The target is a DUF3168 domain-containing protein from Priestia.

Target sequence: MSIYSVVMSTLKPLGIPTFPITKRGNHETYITFFLYDDTAAFIADDKEQKTAYYVQVDVWTKDALVFTELYEKVRQTLIGAGFGRGRPSPDLYEEDTQIYHKGLRFYYVLKQ

Starting minibinder: MKRKGGLKMKLTINIELKSKEGLEAEDVEAIDKFAENVRKAVIEALKKAGFENISARVFIKLEAIPDPKKPKEPHERIGATIKFKFEFEEKD

In silico complex, binder last:
């Protein structure tokens, strides 16, 4: 099971459209995710038998009233599934599309 | 790592598979299944050739790639790169 499948299955119960890399279609509220550290996938050796993945999960919504609650729910869902908190991520607002955007960074260790 | 009767070498095979035309984003499960099938097939071939202590690592990376028919539009297709690293040893 890849890190992409782990993220998809973990977030599926939220019922929010979730896409690797870029969204597909037109959505007012959605989630995207990608691996933000290109070098981390091969850190584990035979003695460690683990691989750490560094994942950024982006929450997008046009609804300012639910924005904070939404990304906190996403954060808690991932933490509850065994994701660790990664580096701090910036808050963003896309002025030209008028959509709120929060990037959340995590790590996840897959055993091989 | 002690040897009897000769040199016991640790060997490595690296395989990279890259999607040619891109995939739909929701095909993550299909990519996982394909990667697992390749991993199993290579492990089985190595065992049949008399190797042991086989470890296999799989890394999958997805990235946005251009649509060749719409090169100036946002990248809506997903390219997949699957990398395998097999480490193994000669049988005693």
């Amino acid at each position: 099971m890849s890190i992409y499948s782990v993220v998809m299955s973990t977030l599926k119960p939220l019922g929010i459209p979730t896409f690797p890399i870029t969204k597909r279609g037109n959505h007012e509220t959605y989630i995207t995710f990608f691996l933000y550290d290109d070098t981390a996938a091969f850190i584990a050796d035979d003695k460690e038998q683990k691989t750490a993945y560094y994942v950024q999960v982006d929450v997008w919504t046009k609804d300012a009233l639910v924005f904070t609650e939404l990304y906190e729910k996403v954060r808690q869902t991932l933490i509850g599934a065994g994701f660790g908190r990664g580096r701090p991520s910036p808050d963003l607002y896309e002025e030209d599309t008028q959509i709120y955007h929060k990037g959340l960074r995590f790590y996840y260790v897959l055993k091989q | 790592m002690k040897r009897k009767g000769g040199l016991k070498m640790k060997l490595t095979i690296n395989i990279e598979l890259k999607s040619k035309e891109g995939l739909e984003a929701e095909d993550v499960e299909a990519i996982d299944k394909f990667a697992e099938n390749v991993r199993k097939a290579v492990i089985e071939a190595l065992k049949k050739a008399g190797f042991e202590n086989i470890s296999a690592r799989v890394f999958i990376k997805l990235e946005a790639i251009p649509d060749p028919k719409k090169p100036k539009e946002p990248h809506e297709r997903i390219g997949a790169t699957i990398k395998f690293k097999f480490e193994f040893e000669e049988k005693d």

All structures and changes in binding described here are computed predictions, and none has been measured.

## Mutant 1: R57K

R57K ranks about the same as the starting design, which remains the baseline. On the binder's second strand, R57 only grazes target residues A44, Q49, T51 and Q112. Lysine keeps the positive charge and forms a hydrogen bond to Q49, while binder L62 loses its packing against target I21. Neither change appears to tip the balance.

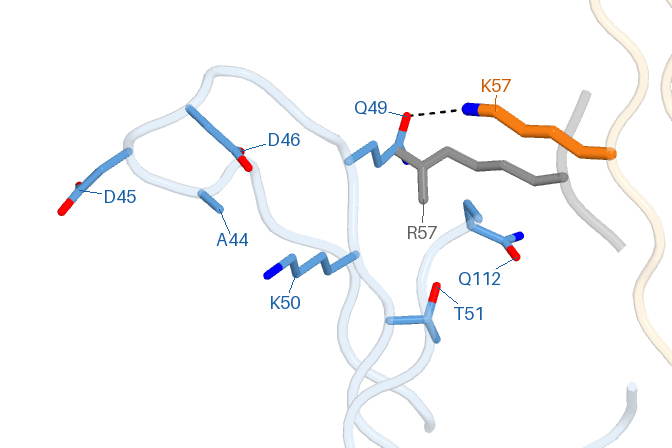
R57K near target A44, Q49, T51 and Q112, with the old side chain in gray, the new one in orange and target residues in blue. Each close-up shows one of several predicted models, with close polar atoms joined by dashes; a bond that most other predictions lack is treated as absent in the text.

## Mutant 2: L62R

With L62R, predicted affinity decreases sharply. L62, further along the same strand, makes a backbone hydrogen bond to target Y4 and packs against Y4, P20 and I21. The arginine mutant cannot be placed on the target with confidence, so there are no new contacts to compare. A charged group is probably a poor match for this largely nonpolar patch.

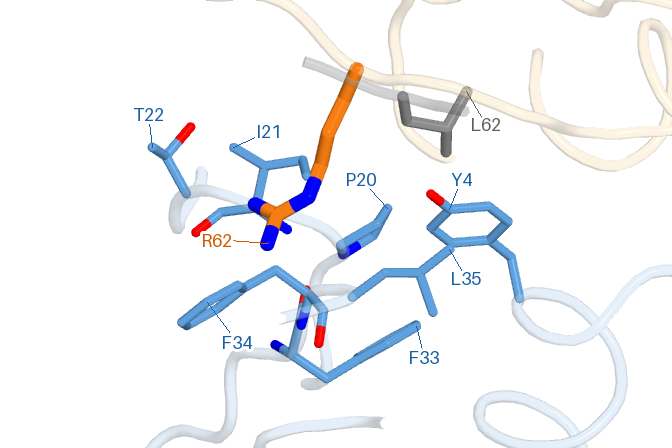
L62R laid onto the baseline's pose, near target Y4, P20, I21 and L35.

## Mutant 3: R77A

R77A ranks far better and becomes the new baseline. Neither arginine nor alanine at this binder loop position touches the target consistently, but the binder shifts its pose. Binder E21 now packs against target R24 and forms a salt bridge with it, and binder I78 packs against target T22. Binder F59 leaves target Y53, and binder K61 loses its salt bridge to target D38. The benefit seems indirect: removing a long, charged side chain may let the binder settle more favorably.

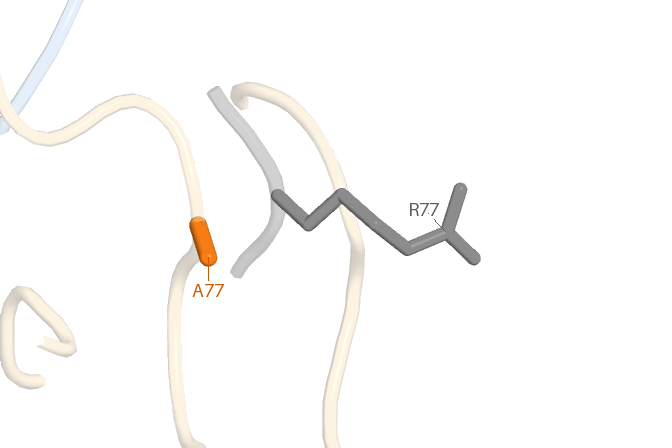
R77A, with no target residue close enough to be drawn.

## Mutant 4: E21K

E21K leaves predicted affinity essentially unchanged and is not kept. The glutamate, in a binder loop, has both packing and a salt bridge with target R24, which lysine hardly reaches. Meanwhile, binder V28 gains packing against target P20. Since even a charge reversal is tolerated, this salt bridge is unlikely to explain the gain from R77A by itself.

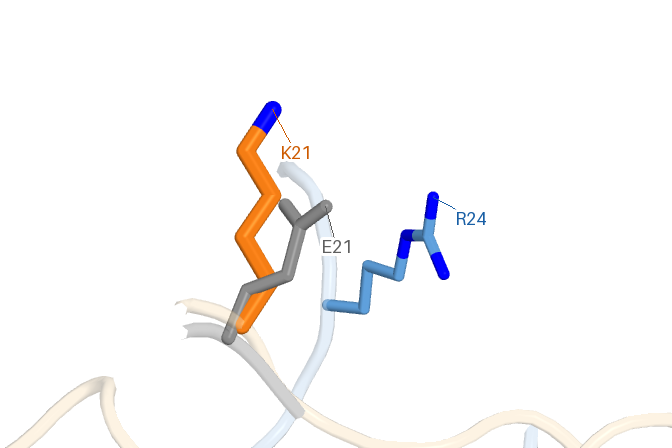
E21K beside target R24.

## Mutant 5: L23F

L23F ranks far worse than the baseline. L23 sits in the loop leading into the binder's first helix and packs against target P20, whereas phenylalanine only brushes target F19 and P20. The salt bridge from binder K61 to target D38 returns without rescuing the mutant. Both side chains are hydrophobic, so the likely problem is shape: the flat, rigid ring may not fit where branched leucine does.

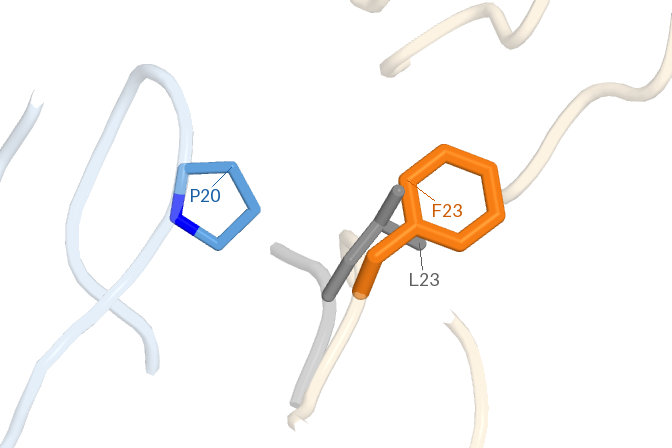
L23F beside target P20.

## Mutant 6: A25Y

Predicted affinity drops steeply with A25Y. In the binder's first helix, A25 has only a glancing contact with target M8, and tyrosine has an equally marginal one with target R24. Elsewhere, binder E21 loses its hold on R24 and binder V28 comes off M8, while binder F59 gains target L35 and Y53 and binder K61 regains target D38. The bulky ring seems to disturb its neighbors while adding little itself.

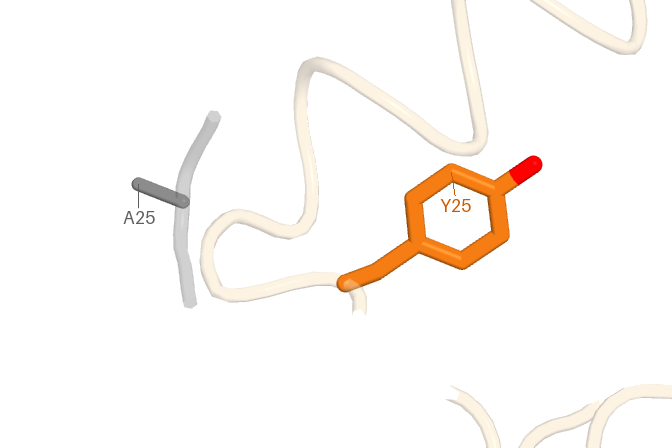
A25Y with the old binder laid onto the new pose, and no target residue near enough to draw.

## Mutant 7: L62K

L62K ranks far worse. In place of leucine's packing against target Y4, P20 and I21 and its backbone hydrogen bond to Y4, the prediction offers no reliable binding pose. Lysine has a long hydrocarbon stem but, like arginine, ends in a positive charge. The shared result suggests that this patch cannot compensate for taking that charge out of water.

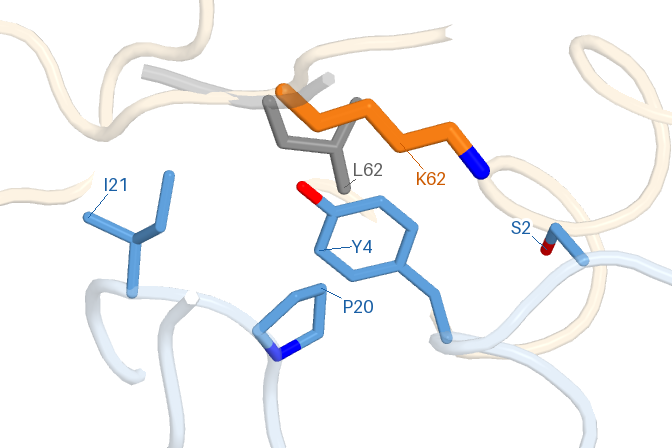
L62K laid onto the baseline's pose, near target S2, Y4, P20 and I21.

## Mutant 8: L62M

L62M increases predicted affinity and joins R77A in the baseline. Methionine preserves the backbone hydrogen bond to target Y4 and the packing against Y4, P20 and I21. Binder V28 and I78 both gain contact with P20, though I78 lets go of target T22. Methionine is flexible like lysine but nonpolar like leucine, which may let it adapt to the patch and allow closer packing around P20.

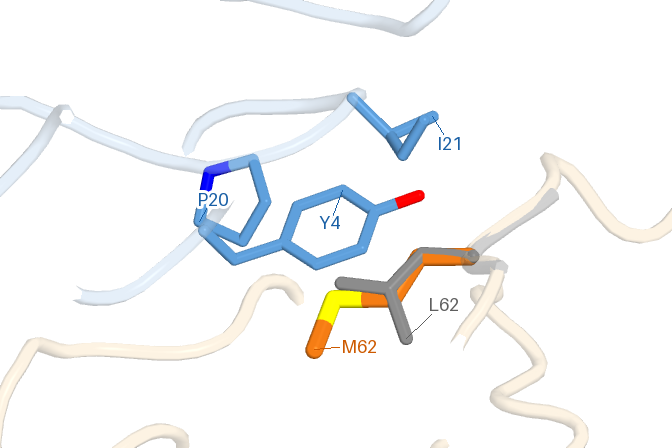
L62M against target Y4, P20 and I21.

## Mutant 9: L23Q

The L23Q mutant ranks far below the baseline. Leucine's packing against target P20 disappears, glutamine finds no lasting partner, and the pose shifts. Binder E21 and D27 lose their salt bridges to target R24, and binder V28 leaves target M8. New contacts from binder F59, I60 and K61 to target Y53, S2 and D38, respectively, do not compensate. Together with L23F, this suggests that the position needs both leucine's shape and its nonpolar character.

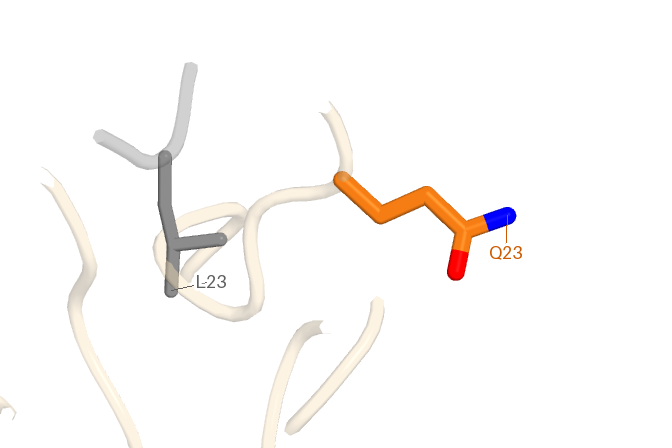
L23Q with the old binder laid onto the new pose, and no target residue within drawing range.

## Mutant 10: H75N

H75N makes no appreciable difference to the ranking, so the baseline stands. In its binder loop, H75 makes a backbone hydrogen bond to target T22, while asparagine packs against target W60 instead. Binder A77 takes over backbone bonding to T22 and also packs against it. Binder A80 gains target I21 as binder I78 leaves target P20 and I21. This region appears to have alternative arrangements of similar value.

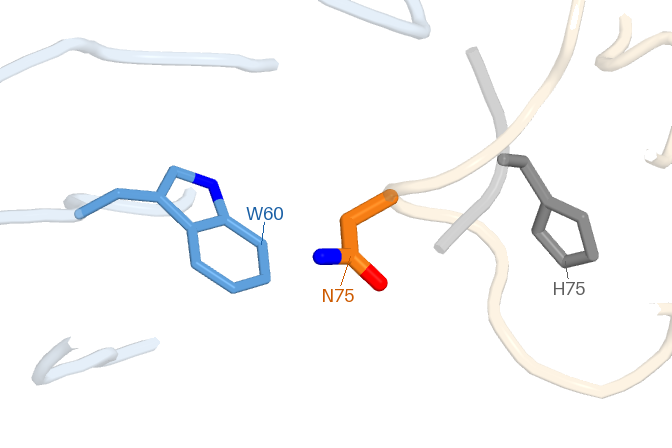
H75N near target W60, with the old binder laid onto the new pose.

## Mutant 11: M62R

M62R causes a large decrease in predicted affinity. Methionine is seated against target Y4, P20 and I21, with its backbone bonded to Y4, but arginine again yields no trustworthy pose. The outcome matches L62R even with R77A now present, which strengthens the inference that positive charge is unwelcome at this position.

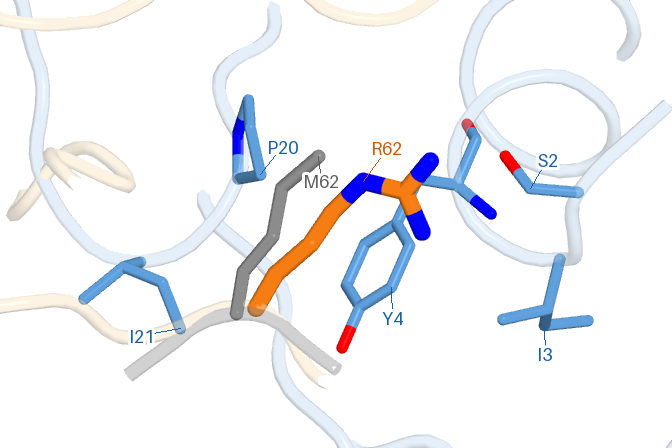
M62R laid onto the baseline's pose, near target I3, Y4, P20 and I21.

## Mutant 12: D32S

D32S ranks much worse. From the binder's first helix, D32 hydrogen bonds to target S2 and S5, bonds to the backbone of S2 as well, and packs against that residue. Serine keeps hydrogen bonds to both target serines but loses the backbone bond and the packing. Binder I78 also moves from target P20 to T22. Serine may lack the reach or the charge to do everything aspartate does.

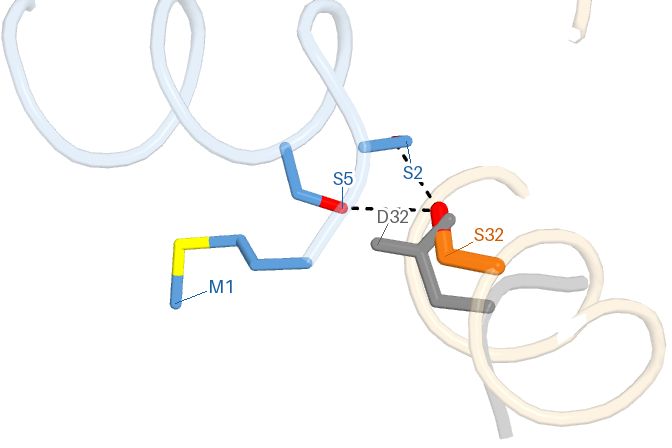
D32S beside target M1, S2 and S5.

## Mutant 13: D32N

Predicted affinity also falls heavily with D32N. Like serine, asparagine retains hydrogen bonds to target S2 and S5 but loses the S2 backbone bond and packing. Binder V28 loses contact with S5 too. Asparagine is nearly the same size as aspartate, so reach alone is an unlikely explanation. The carboxylate probably matters, as its charged oxygens are strong acceptors for hydroxyl and backbone NH groups.

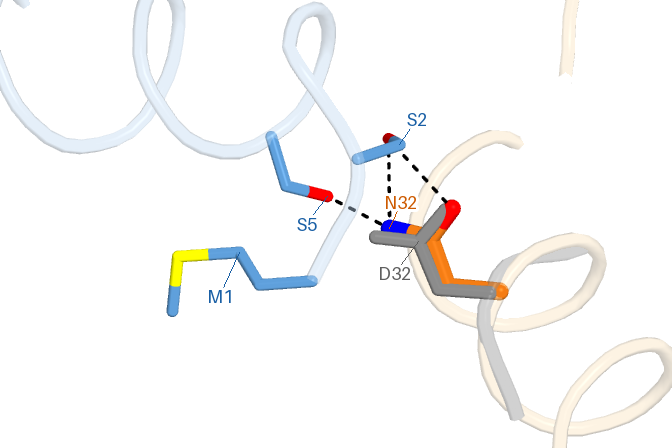
D32N beside target M1, S2 and S5.

## Mutant 14: R57Q

R57Q ranks level with the baseline and is not carried forward. In the current baseline, binder R57 hydrogen bonds to target Q49, and glutamine does the same. With arginine, lysine and glutamine all faring alike, this strand position does not seem to need a positive charge.

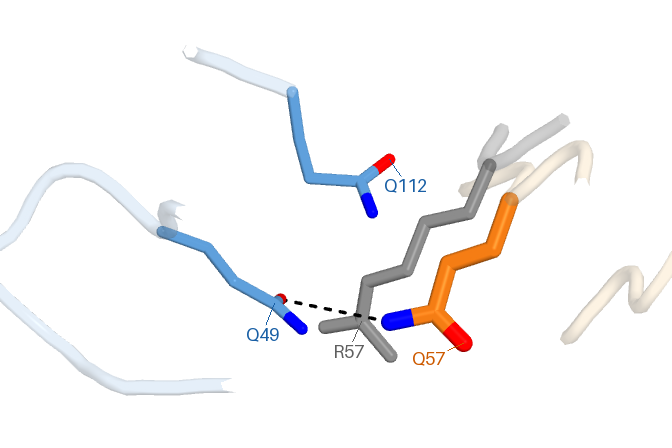
R57Q near target Q49 and Q112.

## Mutant 15: H75F

With H75F, predicted affinity holds steady and the baseline stays as it is. Histidine's backbone hydrogen bond to target T22 gives way to phenylalanine packing against the same residue. A small polar amide and a nonpolar ring have now both been tolerated here, suggesting that this loop position puts few demands on its side chain.

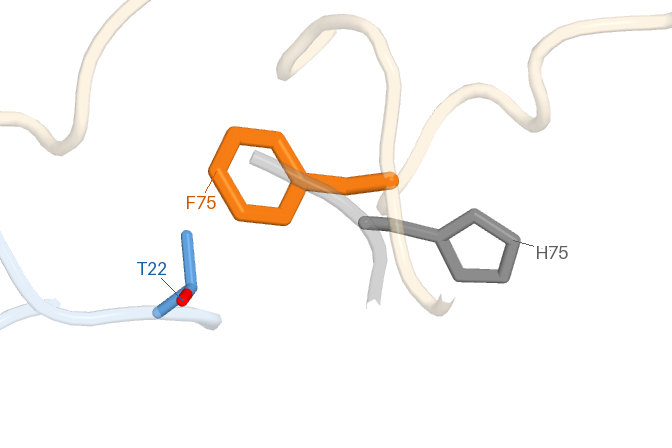
H75F beside target T22.

## Mutant 16: E24I

E24I ranks better and enters the baseline alongside R77A and L62M. Binder E24, in the loop before the first helix, packs against target R24 and forms a salt bridge with it. Isoleucine gives up the salt bridge, keeps the packing and adds target F19. Further away, binder H75 gains target W60, binder A77 gains packing and a backbone hydrogen bond with target T22, and binder I78 leaves target P20 and I21.

A similar rearrangement brought no gain in H75N, so the contact with F19 is the likelier source of the improvement. The salt bridge may be expendable because binder E21 and D27 still pair with R24.

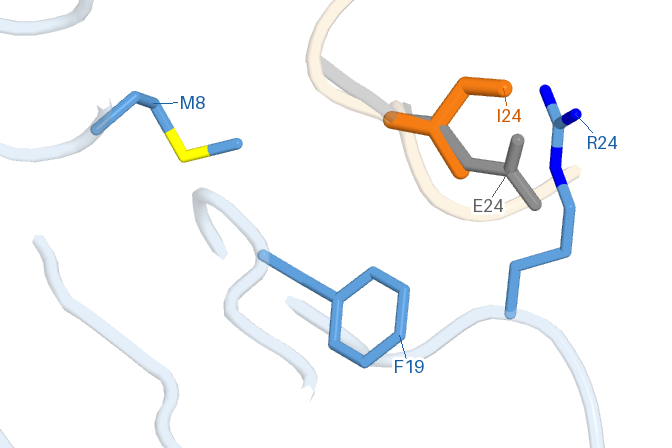
E24I near target M8, F19 and R24.

## Mutant 17: A64P

A64P lowers predicted affinity by a wide margin. On the binder's second strand, A64 scarcely touches target I21. Proline does pack against it, but the pose shifts: binder E21 loses its contacts with target R24, and binder G22 loses its backbone hydrogen bond to the same arginine. Binder R57 gains packing on target Q49, and binder F59 on target L35 and Y53, without offsetting the loss. Proline restricts the backbone and lacks an amide hydrogen, so it may distort the strand.

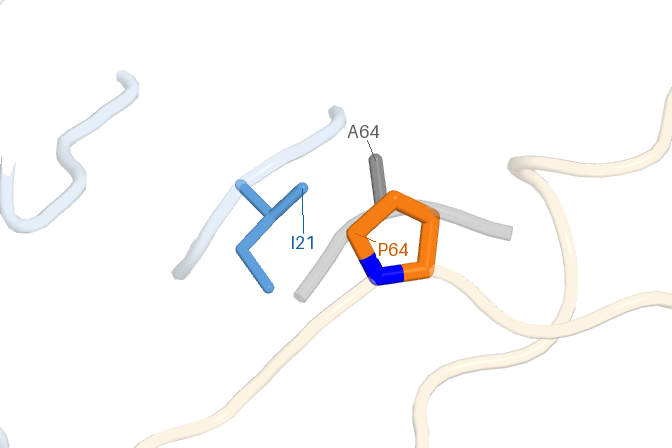
A64P beside target I21.

## Mutant 18: K61H

The ranking barely moves with K61H, and lysine is retained. In the baseline, this binder strand residue only skims target Y4, L35, D37 and D38. Histidine packs against L35 and hydrogen bonds to D38. The contacts alone do not explain why these additions bring no predicted benefit.

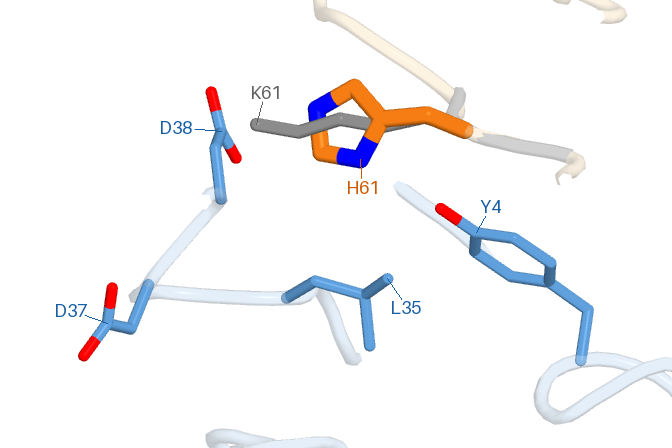
K61H among target Y4, L35, D37 and D38.

## Mutant 19: A77V

A77V ranks far worse. Binder A77 now packs against target T22 and makes a backbone hydrogen bond to it, while valine keeps no stable contact with the target. The pose shifts, and binder E21 and G22 lose their contacts with target R24. Binder F59 picks up target A40 and Y53, and binder I60 picks up target S2. Since alanine outranks both charged arginine and nonpolar valine, small size is probably what this loop position needs.

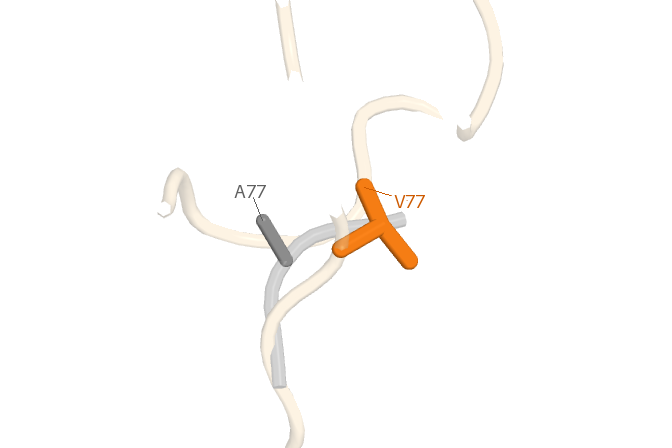
A77V with the old binder laid onto the new pose, and no target residue close enough to show.

## What the target wants

The best design is E24I + L62M + R77A. It ranks far better than the starting design, and its interface is predicted with confidence.

Final sequence: MKRKGGLKMKLTINIELKSKEGLIAEDVEAIDKFAENVRKAVIEALKKAGFENISARVFIKMEAIPDPKKPKEPHEAIGATIKFKFEFEEKD

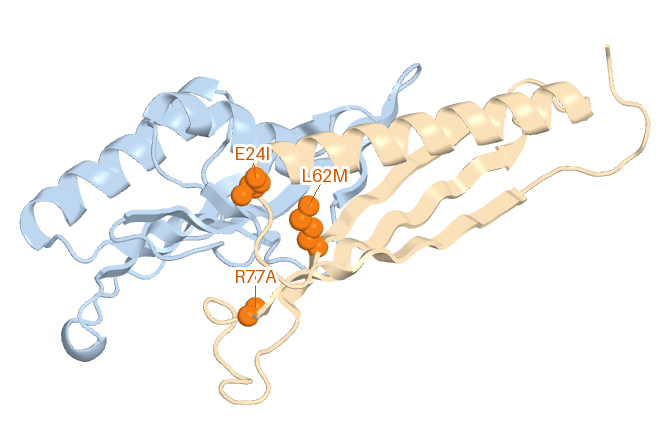
The final complex, with the target in pale blue, the binder in pale orange and the side chains that differ from the start as orange spheres.

The predictions favor nonpolar coverage of target Y4, F19, P20 and I21. Methionine does best among the residues tried at binder position 62, where it packs against Y4, P20 and I21. Leucine is preferred at binder position 23, against P20, and isoleucine at 24, against F19 and the target's R24. Binder V28, I60 and A80 add to this packing in the model, though none was varied.

Among polar contacts, the strongest preference is for aspartate at binder position 32, facing target S2 and S5. Individual salt bridges to target R24 appear more negotiable, and binder positions 21, 57, 61 and 75 tolerate the substitutions tried. Alanine is favored at binder position 77, next to target T22.

The predictions argue against positive charge at binder position 62, a neutral replacement for D32, an aromatic or polar replacement for L23, extra bulk at 25 or 77, and proline at 64. They also give little reason to pursue target Y53 or D38, since contacts with these recur in mutants that rank far worse.